# Substitutions in a minibinder against a PilZ domain-containing protein

The target is a PilZ domain-containing protein from Pseudomonadota.

Target sequence: MAAFGSARPVDERGTPRDEVHFRTRAFGPDARPVNLLIVNISALGLMARCDVPYKVGDRLTVTLPVVGVITTEIRWLLGGRIGCELDQAIELADYYDLLAVLLRGR

Starting binder sequence: MTFEEWEERALQFALYFWNNYPSEEEVASMLQLTRDFVEANPGLTAAQLIFIRQAGEFMRSKGLLVDEVNELLERIEELLAQH

In silico complex, binder last:
Amino acid sequence: MAAFGSARPVDERGTPRDEVHFRTRAFGPDARPVNLLIVNISALGLMARCDVPYKVGDRLTVTLPVVGVITTEIRWLLGGRIGCELDQAIELADYYDLLAVLLRGR
Amino acid sequence: MTFEEWEERALQFALYFWNNYPSEEEVASMLQLTRDFVEANPGLTAAQLIFIRQAGEFMRSKGLLVDEVNELLERIEELLAQH
């Protein structure tokens, strides 16, 4: 398969991901602060660039506008990028309000 | 294939299959691409090898072809031990 997903019907089961470029603070294990650059987000998760070498299963609390501090778990790491799954989905109306803030040229 | 080209393919695999499950064929395709890349590039840095290890761990997390993915991961550890 030359490109993943391109050779089969789009599956509507997941929430589409939005590209963003939003710098924020998070807190890792033992409440250590860390800066994240969020580059991709959905109501269920986010991808960020992160300089701290966390592990799968580590938990971050991430500061976001609109919704405040959210709790996440790292589900994968790839080359300085982390995929974080949110403990709870962001409510749809709040997600669109959040997205509007994230896309305002940030 | 450059490292940046392989990196893009690995990232797309992770993003697409984060909330989906690949078939065995899809895992086998990414695994074969990765094996071929490692074999063709004897000068990979430790940082690049760590990235490749992370991709293998993601493939393994999907529970398909685990023995074959483990063989890749063992090879990567051998290469890292030389650094």

All structures and outcomes here are computed predictions, and none has been tested experimentally.

## 1. F13A+F51P

What happens when the starting binder trades two phenylalanines through F13A+F51P?

Result: Predicted binding is reduced, and the starting design stays. Binder Phe13 rested against target Phe4, and binder Phe51 against target Leu78 and Gly79, but the mutant cannot be placed reliably. Lost packing may be responsible, or proline may disturb helix 3.

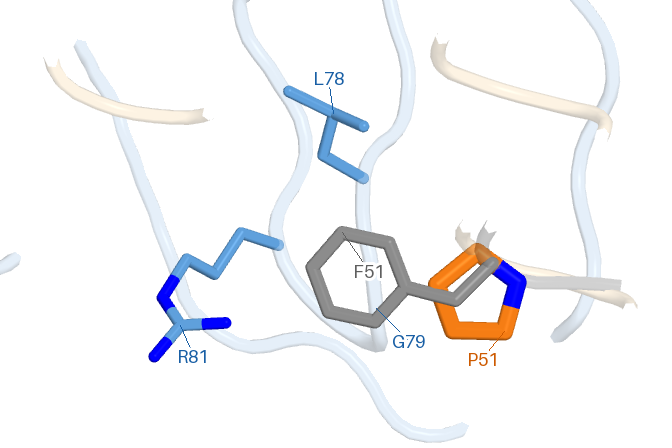
F51P is overlaid on the earlier pose, with the old side chain gray, the new one orange, and target Leu78, Gly79 and Arg81 blue. Each close-up shows one of several predicted models, with close polar atoms joined by dashes; only those that persist from model to model count as bonds in the text.

## 2. F51T+F58I

How does helix 3 fare with the smaller side chains of F51T+F58I?

Result: The predicted gain is large, and both substitutions are carried forward. Binder Thr51 still meets target Leu78 and Gly79, and binder Ile58 still meets target Trp76. Binder Ala10 gains target Leu78, while binder Phe17 and Met30 leave target Phe4. The helices may seat better, though this mutant cannot credit either substitution alone.

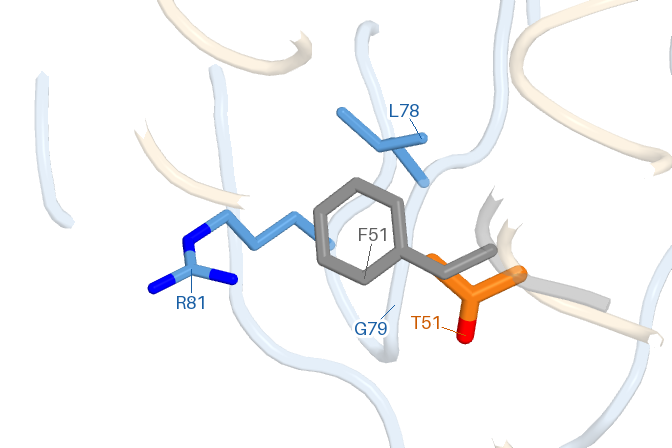
F51T is shown beside target Leu78, Gly79 and Arg81.

## 3. W18Y+A55W

What if W18Y+A55W removes one tryptophan and adds another?

Result: Predicted binding is much weaker. In a binder loop, Trp18 lay against target Arg17, Leu46, Trp76, Gly83 and Cys84, whereas binder Ala55 only grazed target Leu78. No dependable complex emerges. Tyrosine may underfill the first site, or tryptophan may crowd the second.

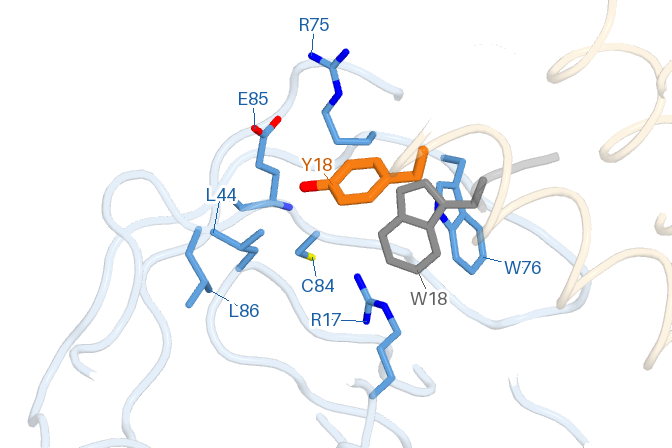
W18Y appears among target residues including Arg17, Trp76 and Cys84.

## 4. A14I+Q54E

What comes of adding bulk and a negative charge with A14I+Q54E?

Result: Predicted binding is improved, making this the best design so far. In helix 1, binder Ile14 reaches target Leu78 as well as Trp76, which alanine already touched. Binder Glu54 preserves glutamine's packing against target Leu77 and Leu78 and its hydrogen bond to the target's Gly79 backbone. Fuller hydrophobic contact is a plausible cause, but the charge may also contribute.

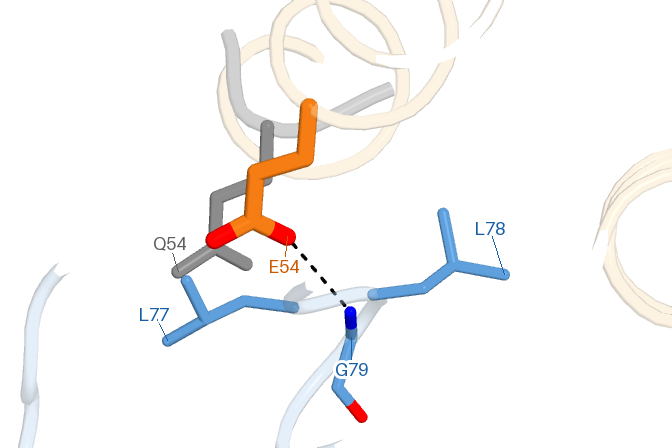
Q54E is drawn with target Leu77, Leu78 and Gly79.

## 5. A10K+E54K

How does the target receive the two lysines of A10K+E54K?

Result: There is a large predicted loss. Binder Ala10 only brushed target Leu78, while binder Glu54 hydrogen-bonded to target Gly79. The mutant's placement is uncertain, but positive charge may be unwelcome on a target surface that includes Arg81.

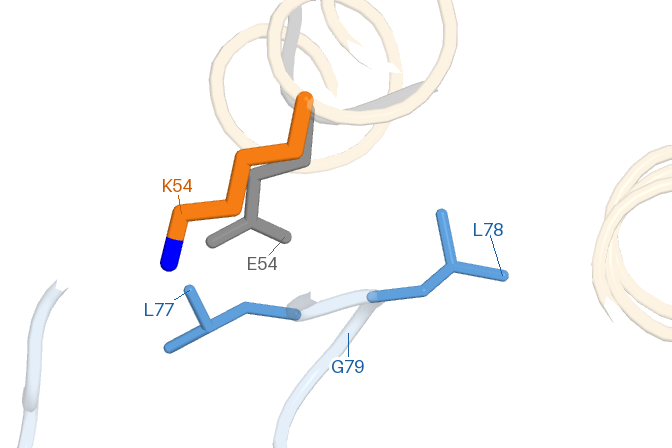
E54K is superimposed on the earlier pose near target Leu77, Leu78 and Gly79.

## 6. Q12N+L15D

What does Q12N+L15D do in helix 1?

Result: It is predicted to impair binding greatly. Binder residue 12 loses a marginal contact with target Phe4. Binder Asp15 exchanges leucine's packing against target Met47 for a salt bridge to target Arg17. The binder shifts, and its Leu11 also leaves Met47, suggesting that the charge pair does not repay the lost hydrophobic contact.

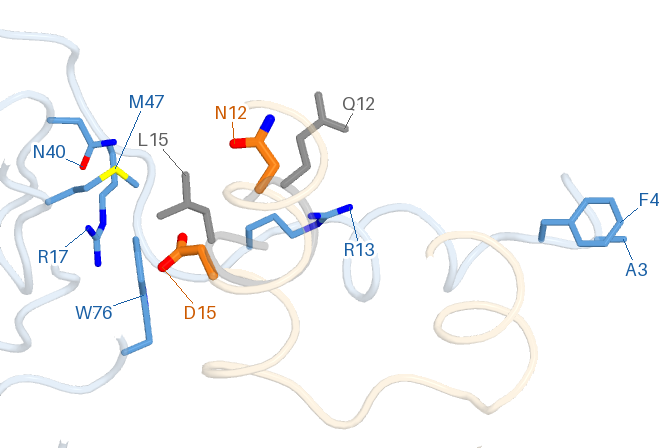
Q12N+L15D is shown with target Phe4, Arg17, Met47 and Trp76.

## 7. R60K

Does R60K, which keeps a positive charge in helix 3, make a difference?

Result: The predicted effect is negative. Neither side chain at binder position 60 touches the target consistently. Binder Leu11 loses target Met47, but the contacts offer no clear explanation.

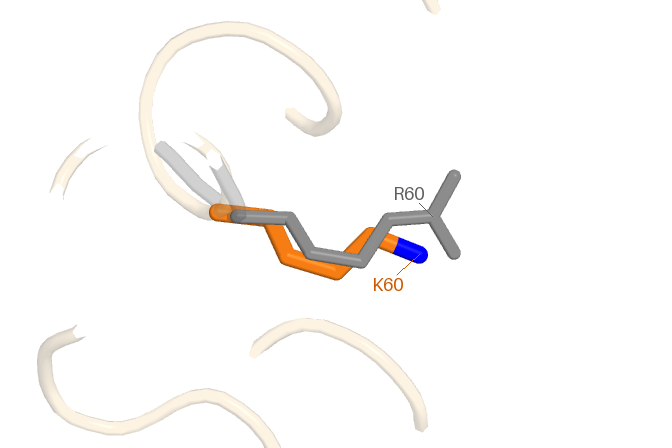
R60K is shown with no target residue near enough to draw.

## 8. L11E+E26W

What follows when L11E+E26W adds an acid to helix 1 and removes one from helix 2?

Result: Predicted binding is sharply reduced. Binder Glu11 keeps leucine's contacts with target Met47 and Arg81 and forms a salt bridge to the latter, but loses target Trp76 and Leu78. Binder residue 26 trades a salt bridge with target Arg13 for packing against target Phe4. The binder moves, and its Asn19 meets target Val10. Giving up the hydrophobic patch may be the main cost.

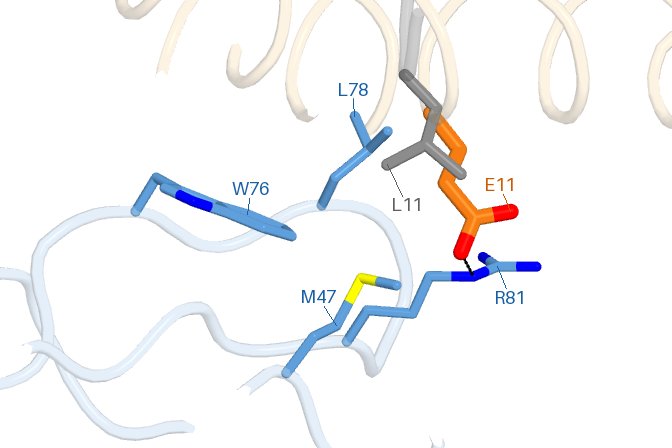
L11E appears beside target Met47, Trp76, Leu78 and Arg81.

## 9. L11W+F17M

What if helix 1 keeps its hydrophobic character but changes shape, through L11W+F17M?

Result: The predicted loss is large, with no trustworthy binding arrangement. Binder Leu11 fitted among target Met47, Trp76, Leu78 and Arg81, while binder Phe17 hardly reached target Arg13. Tryptophan may be too bulky for leucine's place, although its effect is not isolated.

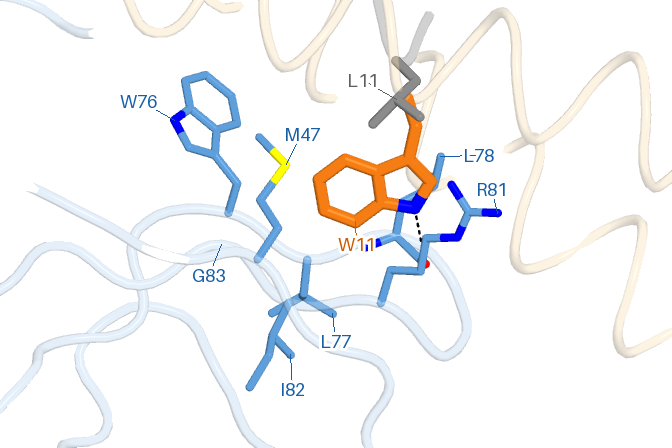
L11W is drawn among target residues including Met47, Trp76, Leu78 and Arg81.

## 10. I58F

What does returning phenylalanine to helix 3 with I58F do?

Result: Predicted binding is stronger, and this becomes the best design so far. Both side chains touch target Trp76, but an aromatic ring may fit its indole better. Binder Leu11 loses target Met47, so that contact appears dispensable. The reversal also suggests that F51T drove the gain in mutant 2.

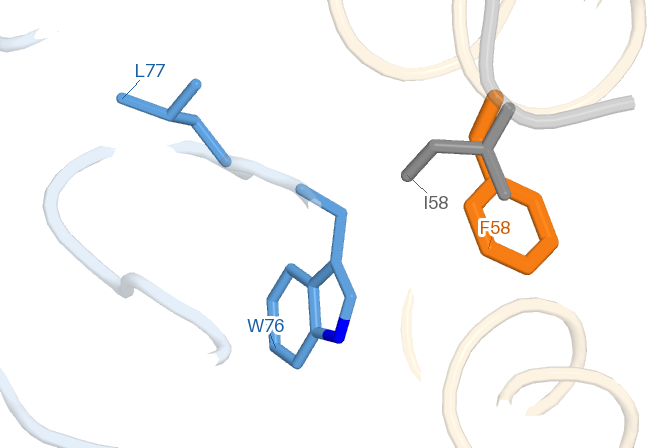
I58F is shown next to target Trp76 and Leu77.

## 11. E7D+I14Y

How do a shorter acid and an added ring, E7D+I14Y, suit helix 1?

Result: The predicted effect is strongly negative. Binder Asp7 retains the salt bridge to target Arg81. Binder Tyr14 keeps target Trp76 and Leu78, adding packing and a backbone hydrogen bond with target Leu77. However, the binder shifts: its Leu11 leaves target Trp76 and Arg81, and its Asn19 loses a hydrogen bond to target Arg17. These losses seem to outweigh the local additions.

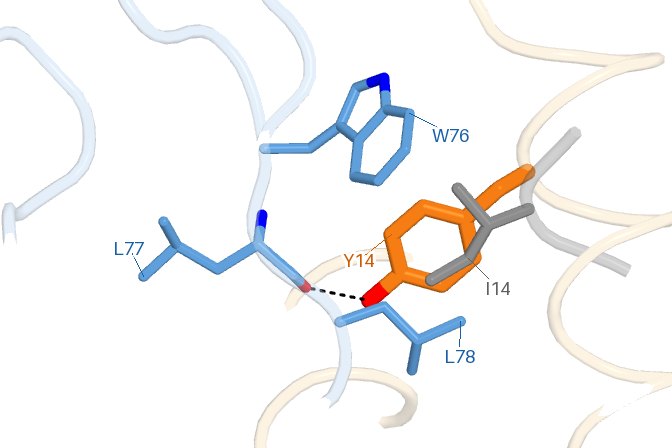
I14Y appears with target Trp76, Leu77 and Leu78.

## 12. E54K

What does the charge reversal E54K do alone?

Result: Predicted binding is far weaker, and the complex cannot be modelled with confidence. Binder Glu54 lay along target Leu77 and Leu78 and bonded to the target's Gly79 backbone. Lysine's side chain cannot accept a hydrogen bond, which may matter alongside its charge. This substitution could suffice to explain mutant 5.

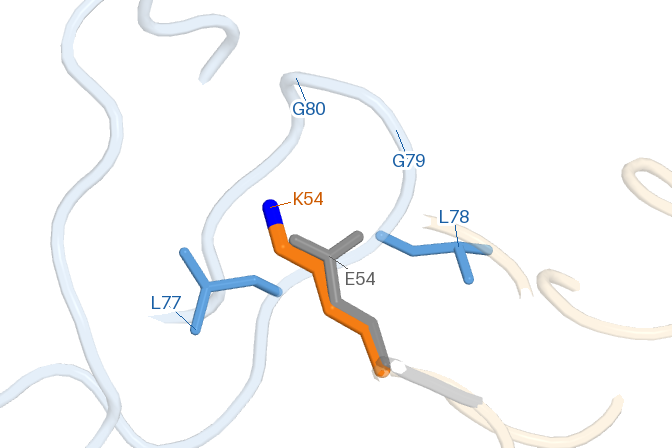
E54K is laid onto the earlier pose beside target Leu77, Leu78, Gly79 and Gly80.

## 13. E54V

And what about a neutral, hydrophobic side chain there, with E54V?

Result: This is predicted to impair binding severely, leaving no reliable placement. Positive charge therefore seems not to be the only hazard. Glutamine and glutamate both reach the target's Gly79 backbone with a polar group, whereas valine is short, nonpolar and less suited to a helix.

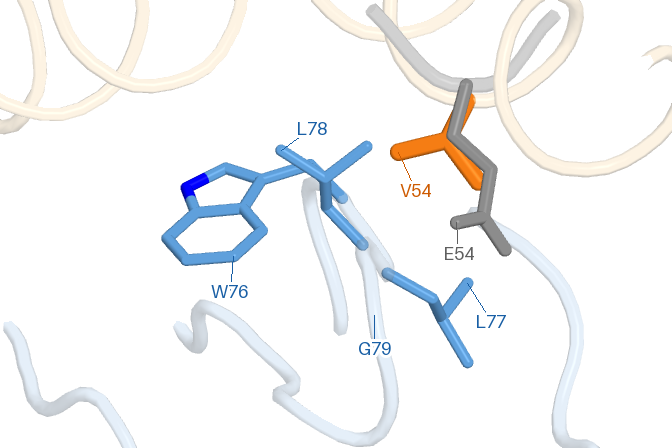
E54V is shown near target Trp76, Leu77, Leu78 and Gly79.

## 14. I14Y

How does I14Y behave with binder Glu7 left intact?

Result: Predicted binding is reduced, though less than with E7D alongside. Binder Tyr14 again bonds to the target's Leu77 backbone, but binder Leu11 loses target Trp76 and binder Glu54 loses target Leu78. The ring probably makes room for itself at its neighbours' expense.

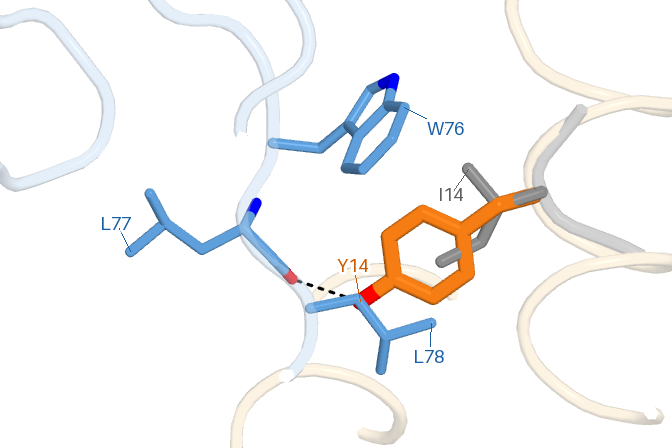
I14Y is drawn against target Trp76, Leu77 and Leu78.

## 15. N19H+Y21Q

How does the binder's loop respond to N19H+Y21Q?

Result: Predicted binding is essentially unchanged, and the pair is not kept. Binder His19 replaces a hydrogen bond to target Arg17 with packing against target Thr15, Leu44 and Glu85. Binder residue 21 skims target Arg13 instead of Arg8. Binder Leu15 gains target Arg17, and binder Tyr16 gains target Arg13 and Gly14. The new packing may simply balance the lost bond.

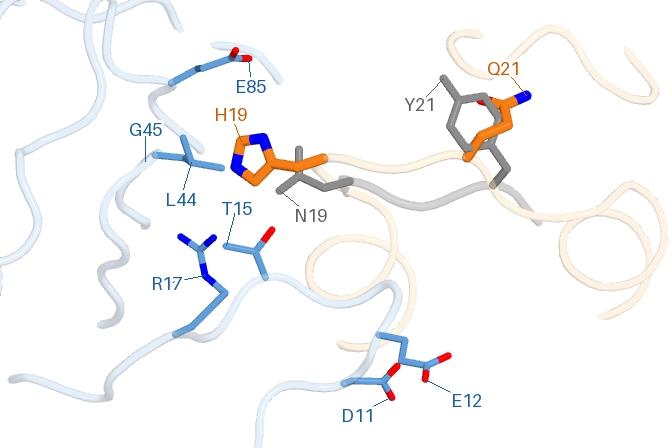
N19H+Y21Q appears with target residues including Thr15, Arg17, Leu44 and Glu85.

## 16. I14S+N19R

What happens when I14S+N19R pairs a small polar residue with a long basic one?

Result: There is a predicted loss. Binder Ser14 keeps target Trp76 but no longer reaches target Leu78. Binder Arg19 gives up the hydrogen bond to target Arg17 for contact with target Leu44 and a salt bridge to target Glu85. Thinner packing at position 14 may dominate, but either substitution could contribute.

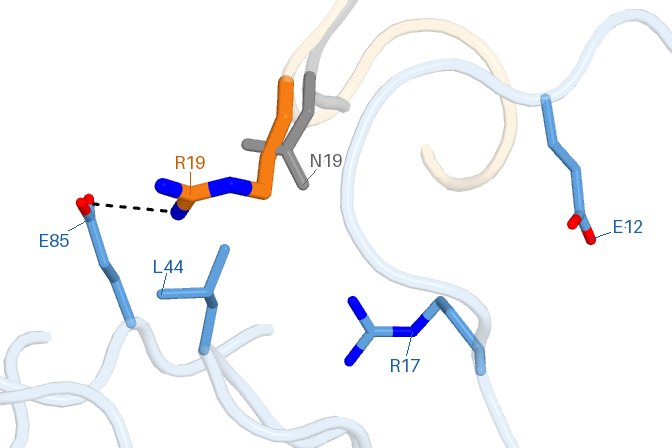
N19R is shown with target Glu12, Arg17, Leu44 and Glu85.

## What does this target want from a binder?

The best design overall is mutant 10, which differs from the start by A14I+F51T+Q54E and has much stronger predicted binding.

Final binder sequence: MTFEEWEERALQFILYFWNNYPSEEEVASMLQLTRDFVEANPGLTAAQLITIREAGEFMRSKGLLVDEVNELLERIEELLAQH

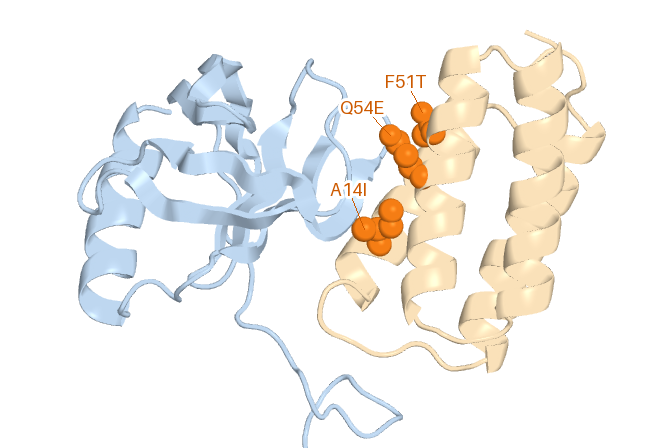
The final complex shows the target in pale blue and the binder in pale orange, with side chains that differ from the start as orange spheres.

The predictions favor well-fitted hydrophobic cover over the target's strand residues Trp76 and Leu78. Binder Leu11 and Ile14 touch both, while binder Leu15, Trp18 and Phe58 also meet Trp76. Medium aliphatic side chains appear to suit binder positions 11, 14 and 15, with tryptophan at 18, phenylalanine at 58 and compact threonine at 51, although several of these preferences rest on paired substitutions.

Around that patch, the predictions favor a long hydrogen-bond acceptor at binder position 54, facing the target's Gly79 backbone. Binder Glu7 pairs with target Arg81, and binder Asn19, apparently more replaceable, bonds to target Arg17.

They disfavor lysine or valine at binder position 54, tyrosine at 14 and, for unclear reasons, lysine at 60. Paired substitutions also caution against acids at 11 or 15, extra bulk at 11 or 55, and proline at 51. Here, keeping the hydrophobic packing is predicted to serve better than trading it for a new salt bridge or hydrogen bond.